# A nanobody against the GRK3 RGS domain

A methionine lies at the heart of this site, offering a flexible, nonpolar side chain from one of the target's helices. The target is the RGS domain of mouse G protein-coupled receptor kinase 3 (GRK3), and the binder is a 118-residue nanobody. Every structure and binding outcome here is computed rather than measured.

Target sequence: TFDKIFNQKIGFLLFKDFCLNEIGEAVPQVKFYEEIKEYEKLDNEEDRLRRSRQMYDAYIMRELLSSTHQFSKQAVEHVQSHLSKKQVTATLFQPYIEEICESLRGDIFQKFMESDKFTRFC

Starting nanobody: QLQLVESGGGLVQAGGSLRLSCTASGSTTLMGWFRQGPGKEREFVASILFILDTRYYADSVKGRFTISRDNAKNTLYLQMNSLKSEDTAVYYCAAISSSDPPLRFNHWGKGTRVTVSS

Predicted starting complex, target first:
């Protein structure tokens, strides 16, 4: 299933490679997901504040400035509000994880399951 | 509703400078500048996210343009230095009101024309 594949390092890496190199779809979503998972591993507030600002600029502000609206108002407001108060916990980007996973479970994951990469993995 | 009034446009020689101003009639979370050159689509130039005090620039203007804001006057500025003919455009002030979702620029000024002559 989607969750089982995504929670395994090899499964995720094959899915990421599929998105980046075979279909050229969901590239920002997969990259953002990966960076959020690395962000969750940070163990101090100084690193989290610095990294979260970089991620906000690269993924969230870029959408706003390019008029690409893939994420909900609630996700954007959550991160923006917490950053303004410097409340940078490990779970800061959790609403984005949820929305990215919902976005990927559909057509893109189905295409992956029909691909040679998935067939070889199984 | 939120109104944006631009000023400061004009004719300038290449290498010259201009300063654009935009006054907002209400509270904003994000303000910025976009421009539309002859026969081109409107493109992003620079913005300030007020709540995080972060400035953003298009690659084509980095190092030449500086965006700033006077919070007391609710006025956004764009200092444009080392102007090139490619900078010729109508420059639009844009904003997201504090009461709007932060998903797109919903408020636009009428624009101020900048012409850079060679």

Numbering is sequential along each chain, not by an antibody scheme, and both chains have a Tyr56. The methionine is target Met61, with Leu64 and Leu65 beside it. Each design is built on and compared with the reference, the best design so far, which is initially the starting nanobody.

## 1. Thr54Ala

As a variant of the reference, Thr54Ala is predicted to be a stronger binder. Binder Thr54 hydrogen-bonds to target Arg53, whereas alanine only grazes it. That bond may not repay the cost of stripping water from its partners, though the contacts alone do not explain the gain. Ala54 is carried forward.

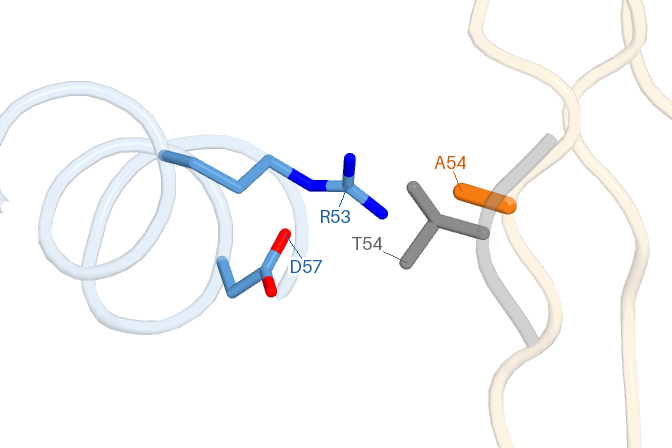
Thr54Ala beside Arg53 and Asp57, with the old side chain in gray, the new one in orange and target residues in blue. Dashes in these pictures mark polar contacts in a single prediction; some don't hold up in repeat predictions, and the text doesn't count them.

## 2. Thr29Ser

The Thr29Ser mutant looks like a wash in the prediction. Neither side chain makes lasting contact with the target, so losing a methyl group probably matters little. The reference keeps Thr29.

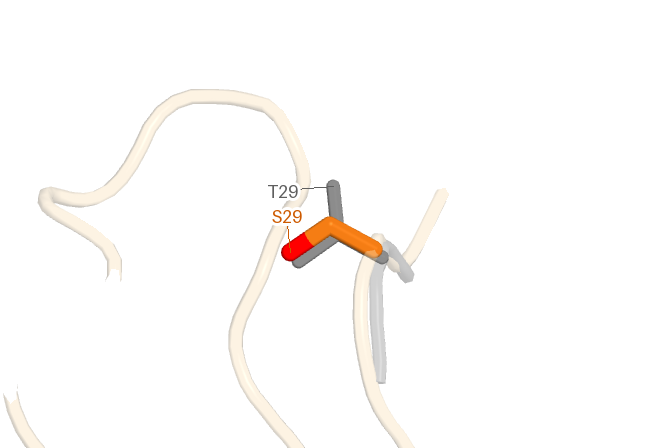
Thr29Ser, with no target residue near enough to draw.

## 3. Tyr56Trp + Pro101Ala + Leu103Met

Grafting Tyr56Trp + Pro101Ala + Leu103Met onto the reference leaves its predicted grip about the same. Binder Trp56 retains the hydrogen bond to target Asp57 and the packing against Met61, while trading target Leu65 for target Tyr56. Ala101 largely lets go of target Lys73, but Met103 settles against Lys73 and Val76.

Elsewhere, the backbones of binder Ser98 and Asp100 gain hydrogen bonds to Lys73, while binder Leu49 loses Met61 and Pro102 loses target Val76 and Glu77. Gains and losses may cancel, and the reference stands.

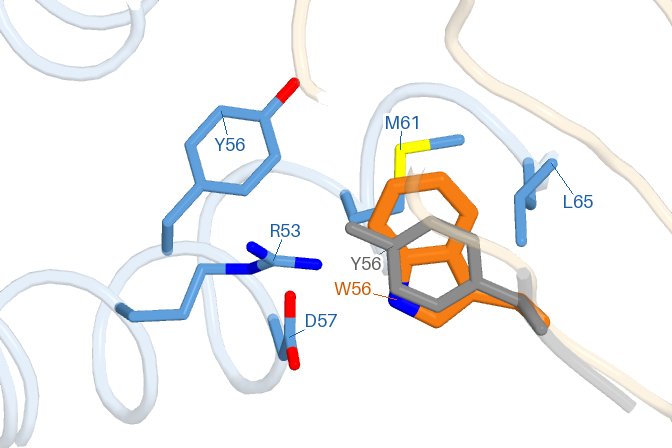
Tyr56Trp among target Arg53, Tyr56, Asp57, Met61 and Leu65.

## 4. Tyr56Phe + Pro102Thr + Phe105Arg

Predicted affinity for Tyr56Phe + Pro102Thr + Phe105Arg drops sharply, and no reliable binding mode emerges. Phenylalanine lacks the hydroxyl that binder Tyr56 can offer target Asp57, threonine replaces a proline resting on target Val76 and Glu77, and arginine puts a charge where Phe105 meets target Leu65. Any of these could be responsible, and none is kept.

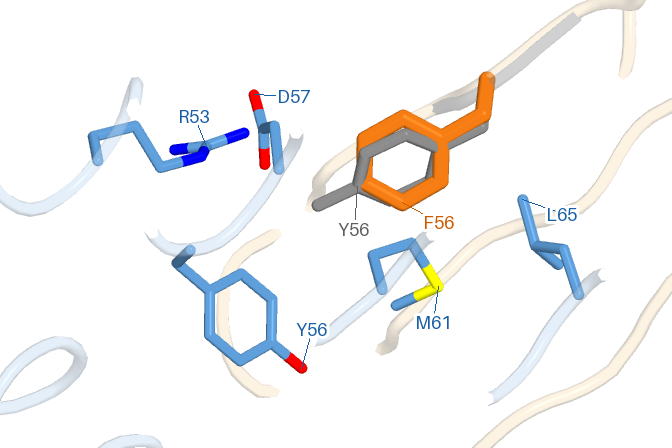
Tyr56Phe laid onto the earlier pose, near target Asp57, Met61 and Leu65.

## 5. Leu49Val + Ala54Val + Tyr56Phe

If Leu49Val + Ala54Val + Tyr56Phe is introduced, binding is expected to weaken greatly. The variant cannot be placed with confidence, so only the old contacts offer clues. Val49 may be too short to reach target Tyr56 and Met61 as leucine does, Val54 adds bulk near target Arg53, and the Phe56 side chain cannot hydrogen-bond to target Asp57.

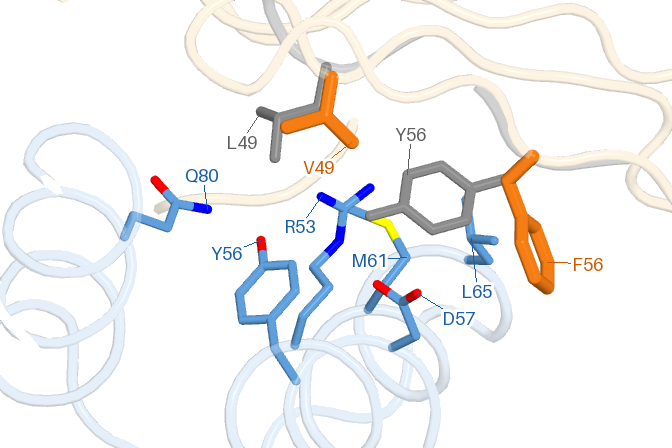
Tyr56Phe and Leu49Val laid onto the earlier pose, near target Tyr56, Asp57, Met61 and Gln80.

## 6. Ile51Tyr + Tyr56Pro + Leu103Asp

The Ile51Tyr + Tyr56Pro + Leu103Asp variant is expected to show far weaker binding than the reference. Its placement is uncertain. Proline removes the ring and hydroxyl that face target Asp57, Met61 and Leu65, and may distort the backbone. Tyr51 could also crowd target Ser84, while Asp103 brings a charge near target Leu64 and Val76.

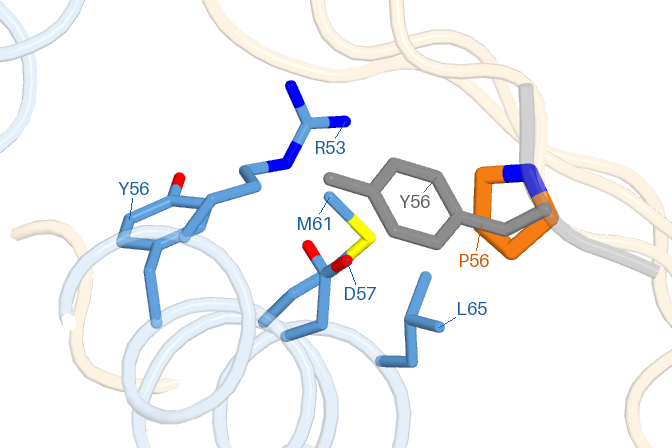
Tyr56Pro with target Arg53, Tyr56, Asp57, Met61 and Leu65.

## 7. Ser47Met + Ile51Ser + Pro101Tyr

As a variant of the reference, Ser47Met + Ile51Ser + Pro101Tyr is computed to be a much weaker binder, with no dependable pose. Ser51 shrinks the side chain lying against target Ser84, while Met47 and Tyr101 add bulk near target Leu65 and Lys73, respectively. Lost packing and crowding are both plausible causes.

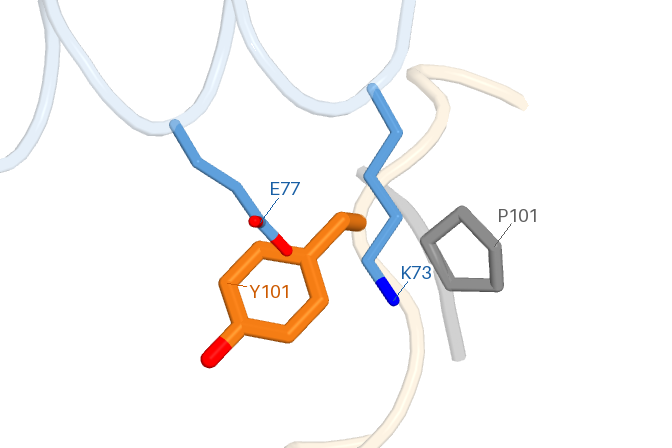
Pro101Tyr laid onto the earlier pose, beside target Lys73 and Glu77.

## 8. Leu49Gly

The Leu49Gly mutant looks like a large step backward in predicted binding. Binder Leu49 nestles against target Tyr56 and Met61, and with glycine no convincing complex emerges. This single mutation isolates the position. Removing the side chain probably leaves a hydrophobic gap and may also loosen the backbone.

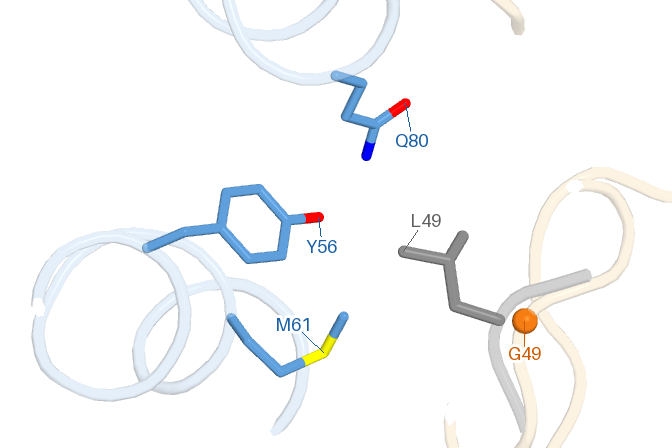
Leu49Gly laid onto the earlier pose, facing target Tyr56, Met61 and Gln80.

## 9. Ser47Arg + Leu103Met + Phe105Trp

Grafting Ser47Arg + Leu103Met + Phe105Trp onto the reference greatly loosens its modelled grip and leaves the pose unresolved. Binder Phe105 rests on target Leu65 and Ser47 skims it, so enlarging both may overcrowd that spot. Met103 is tolerated in design 3, which casts suspicion on the other two mutations without separating them.

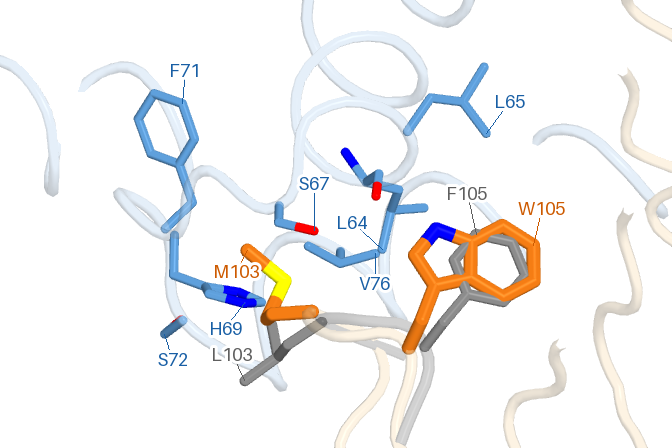
Leu103Met and Phe105Trp laid onto the earlier pose, near target Leu64, Leu65, His69 and Val76.

## 10. Ile51Thr

Predicted affinity for the Ile51Thr variant goes down. Isoleucine sits against target Ser84, whereas the smaller, more polar threonine only brushes Ser84 and Gln80. Binder Leu103 gains packing against target Lys73, apparently too little to compensate. Position 51 seems to need nonpolar reach, and Ile51 stays.

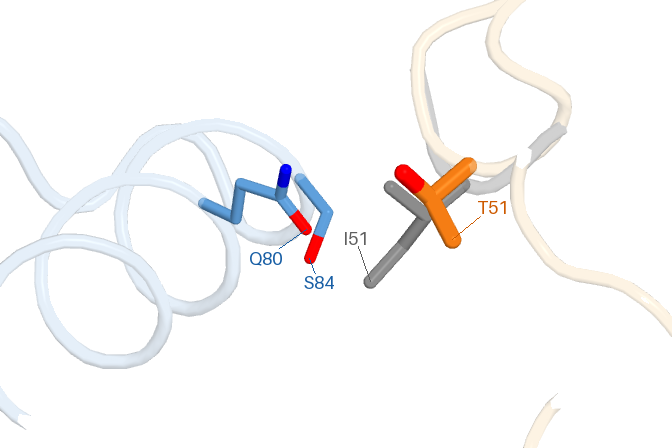
Ile51Thr beside target Gln80 and Ser84.

## 11. Pro101Trp + Pro102Arg + Phe105Lys

If Pro101Trp + Pro102Arg + Phe105Lys is introduced, binding is predicted to weaken severely, and the new contacts cannot be assigned. The two prolines lie against target Lys73, Val76 and Glu77, and replacing both may slacken the binder loop. As in design 4, a positive charge also replaces the aromatic partner of target Leu65, probably a poor match.

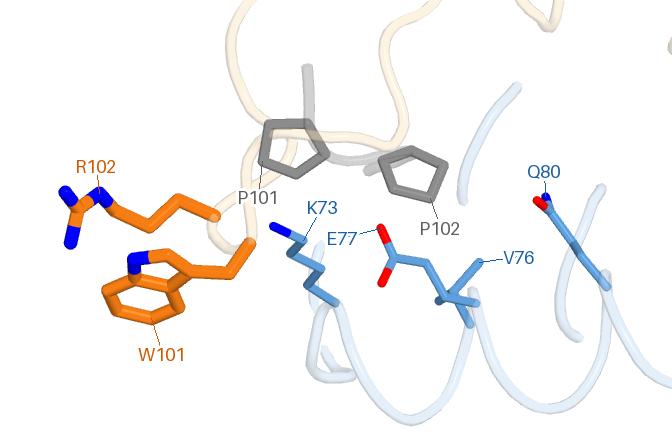
Pro102Arg and Pro101Trp laid onto the earlier pose, near target Lys73, Val76, Glu77 and Gln80.

## 12. Ile51Thr + Leu52Met + Pro101Trp

The Ile51Thr + Leu52Met + Pro101Trp variant is expected to bind more weakly than the reference. Thr51 again makes only glancing contact with target Ser84. Met52 keeps target Leu83 and Ser84 but loses target Tyr56, while Trp101 extends from target Lys73 to Phe71 and Ser72.

Binder Pro102 shifts from target Val76 and Glu77 to His69, Leu103 picks up target Leu64, and the Ser98 backbone bonds to Lys73. Ile51Thr is unfavorable alone and could account for the decline.

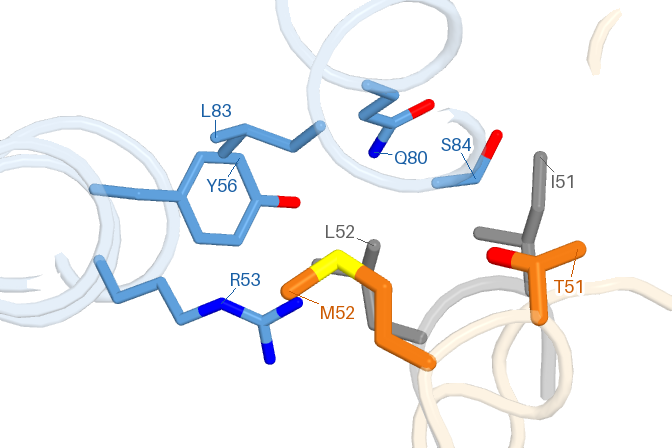
Leu52Met and Ile51Thr near target Tyr56, Gln80, Leu83 and Ser84.

## 13. Thr29Ser + Leu103Pro + Arg104Lys

As a variant of the reference, Thr29Ser + Leu103Pro + Arg104Lys is predicted to be a stronger binder. Pro103 presses against target Lys73, which leucine only skims. Lys104 gives up arginine's contact with target His69, and Ser29 has no stable partner.

Binder Leu49 gains target Gln80 and Pro102 trades target Val76 for Gln70, while Leu52 leaves target Tyr56 and Pro101 leaves Lys73. Proline may stiffen the loop in a useful shape, but its effect is not isolated. All three mutations enter the reference.

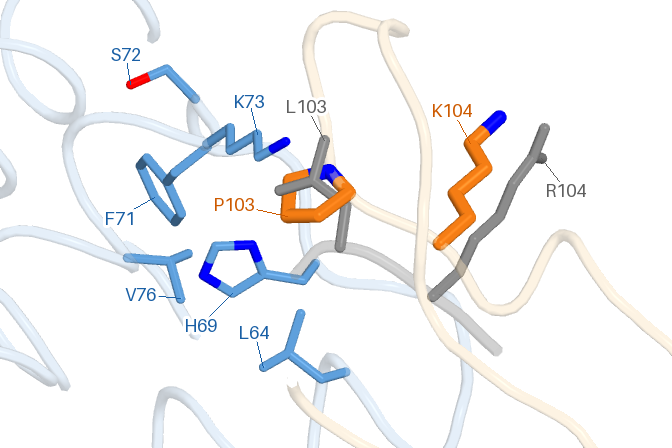
Leu103Pro and Arg104Lys near target Leu64, His69, Lys73 and Val76.

## 14. Leu49Glu + Ile96Leu + Pro103Gly

The Leu49Glu + Ile96Leu + Pro103Gly mutant looks like a major setback in the prediction, with no trustworthy placement. Glu49 would put a charge against target Tyr56 and Met61, and Gly103 removes the rigid ring next to target Lys73. Ile96Leu, in a position only lightly touching target Leu64, seems the mildest change.

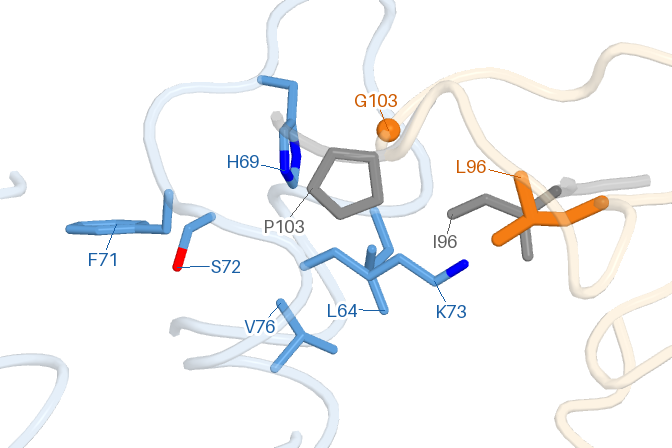
Pro103Gly and Ile96Leu near target Leu64, Ser72, Lys73 and Val76.

## 15. Leu49Ile

Grafting Leu49Ile onto the reference drastically loosens its predicted grip. Leucine fits against target Tyr56, Met61 and Gln80, but its isomer yields no credible pose. The two are alike in size and hydrophobicity, so shape is the likely cause: isoleucine branches closer to the backbone.

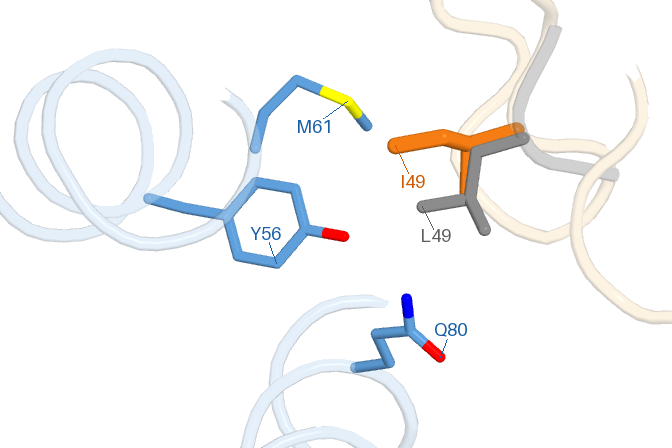
Leu49Ile facing target Tyr56, Met61 and Gln80.

## 16. Leu30Phe + Leu49Thr + Phe105Val

Predicted affinity for Leu30Phe + Leu49Thr + Phe105Val falls steeply, and the bound arrangement is unclear. Thr49 branches like isoleucine and adds polarity, which may be enough to explain the loss. Phe30 could also crowd target Met61, and Val105 offers target Leu65 less surface than phenylalanine does.

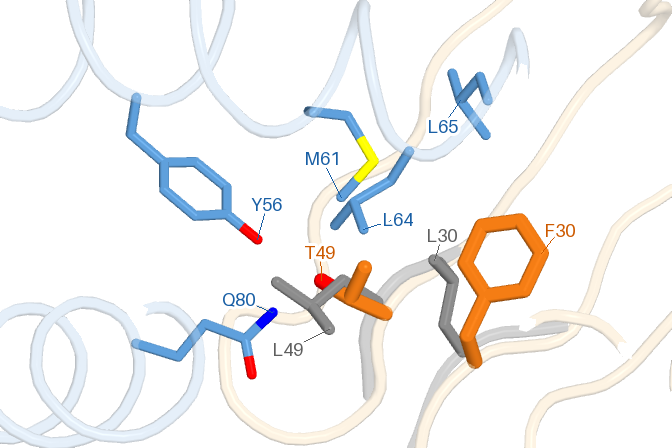
Leu49Thr and Leu30Phe laid onto the earlier pose, near target Tyr56, Met61, Leu64 and Gln80.

## 17. Arg55Thr + Ser98Thr + Pro102Val

If Arg55Thr + Ser98Thr + Pro102Val is introduced, binding is predicted to improve. Thr98 makes a backbone hydrogen bond to target Lys73, which serine scarcely reaches. Val102 keeps target His69 but drops Gln70, and position 55 has no persistent contact before or after.

Binder Leu30, Ile51 and Leu52 gain packing against target Leu64, Gln80 and Tyr56, respectively. This suggests a snugger overall fit, though no single mutation can be credited. All three are carried forward.

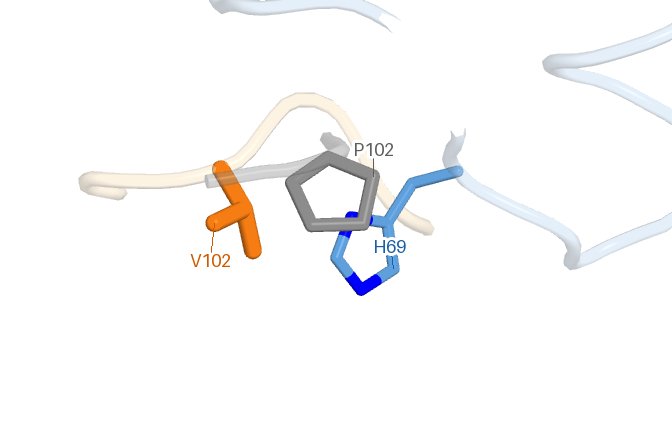
Pro102Val beside target His69, with the old binder laid onto the new pose.

## What this target wants from a binder

Design 17 is the best overall, carrying Thr29Ser + Thr54Ala + Arg55Thr + Ser98Thr + Pro102Val + Leu103Pro + Arg104Lys. Its predicted binding is far better than the starting nanobody's, with moderate confidence in the modelled interface.

Final nanobody: QLQLVESGGGLVQAGGSLRLSCTASGSTSLMGWFRQGPGKEREFVASILFILDATYYADSVKGRFTISRDNAKNTLYLQMNSLKSEDTAVYYCAAISTSDPVPKFNHWGKGTRVTVSS

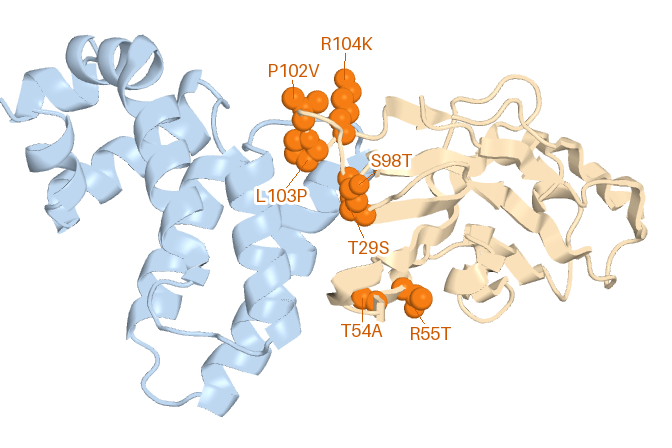
The final complex, with the target pale blue, the binder pale orange and side chains that differ from the start as orange spheres.

The predictions favor closely fitted nonpolar side chains over the target's helices. Binder position 49 prefers leucine against target Tyr56, Met61 and Gln80, and position 51 prefers isoleucine to threonine beside target Ser84. Binder Leu52 covers target Tyr56, Leu83 and Ser84, while Leu30, Phe44 and Phe105 share the patch formed by target Met61, Leu64 and Leu65.

Binder position 56 appears to suit an aromatic residue that can donate a hydrogen bond to target Asp57, and the final tyrosine also bonds to target Arg53. In the favored binder loop, the Thr98 and Asp100 backbones bond to target Lys73, Val102 meets target His69, and Pro103 lies against target Leu64, Ser72, Lys73 and Val76.

The predictions argue most directly against removing or rebranching the side chain of binder Leu49 and against a smaller, polar residue at 51. They also disfavor losing the hydrogen-bond donor at binder position 56 or replacing Phe105, although that evidence comes only from combined mutations.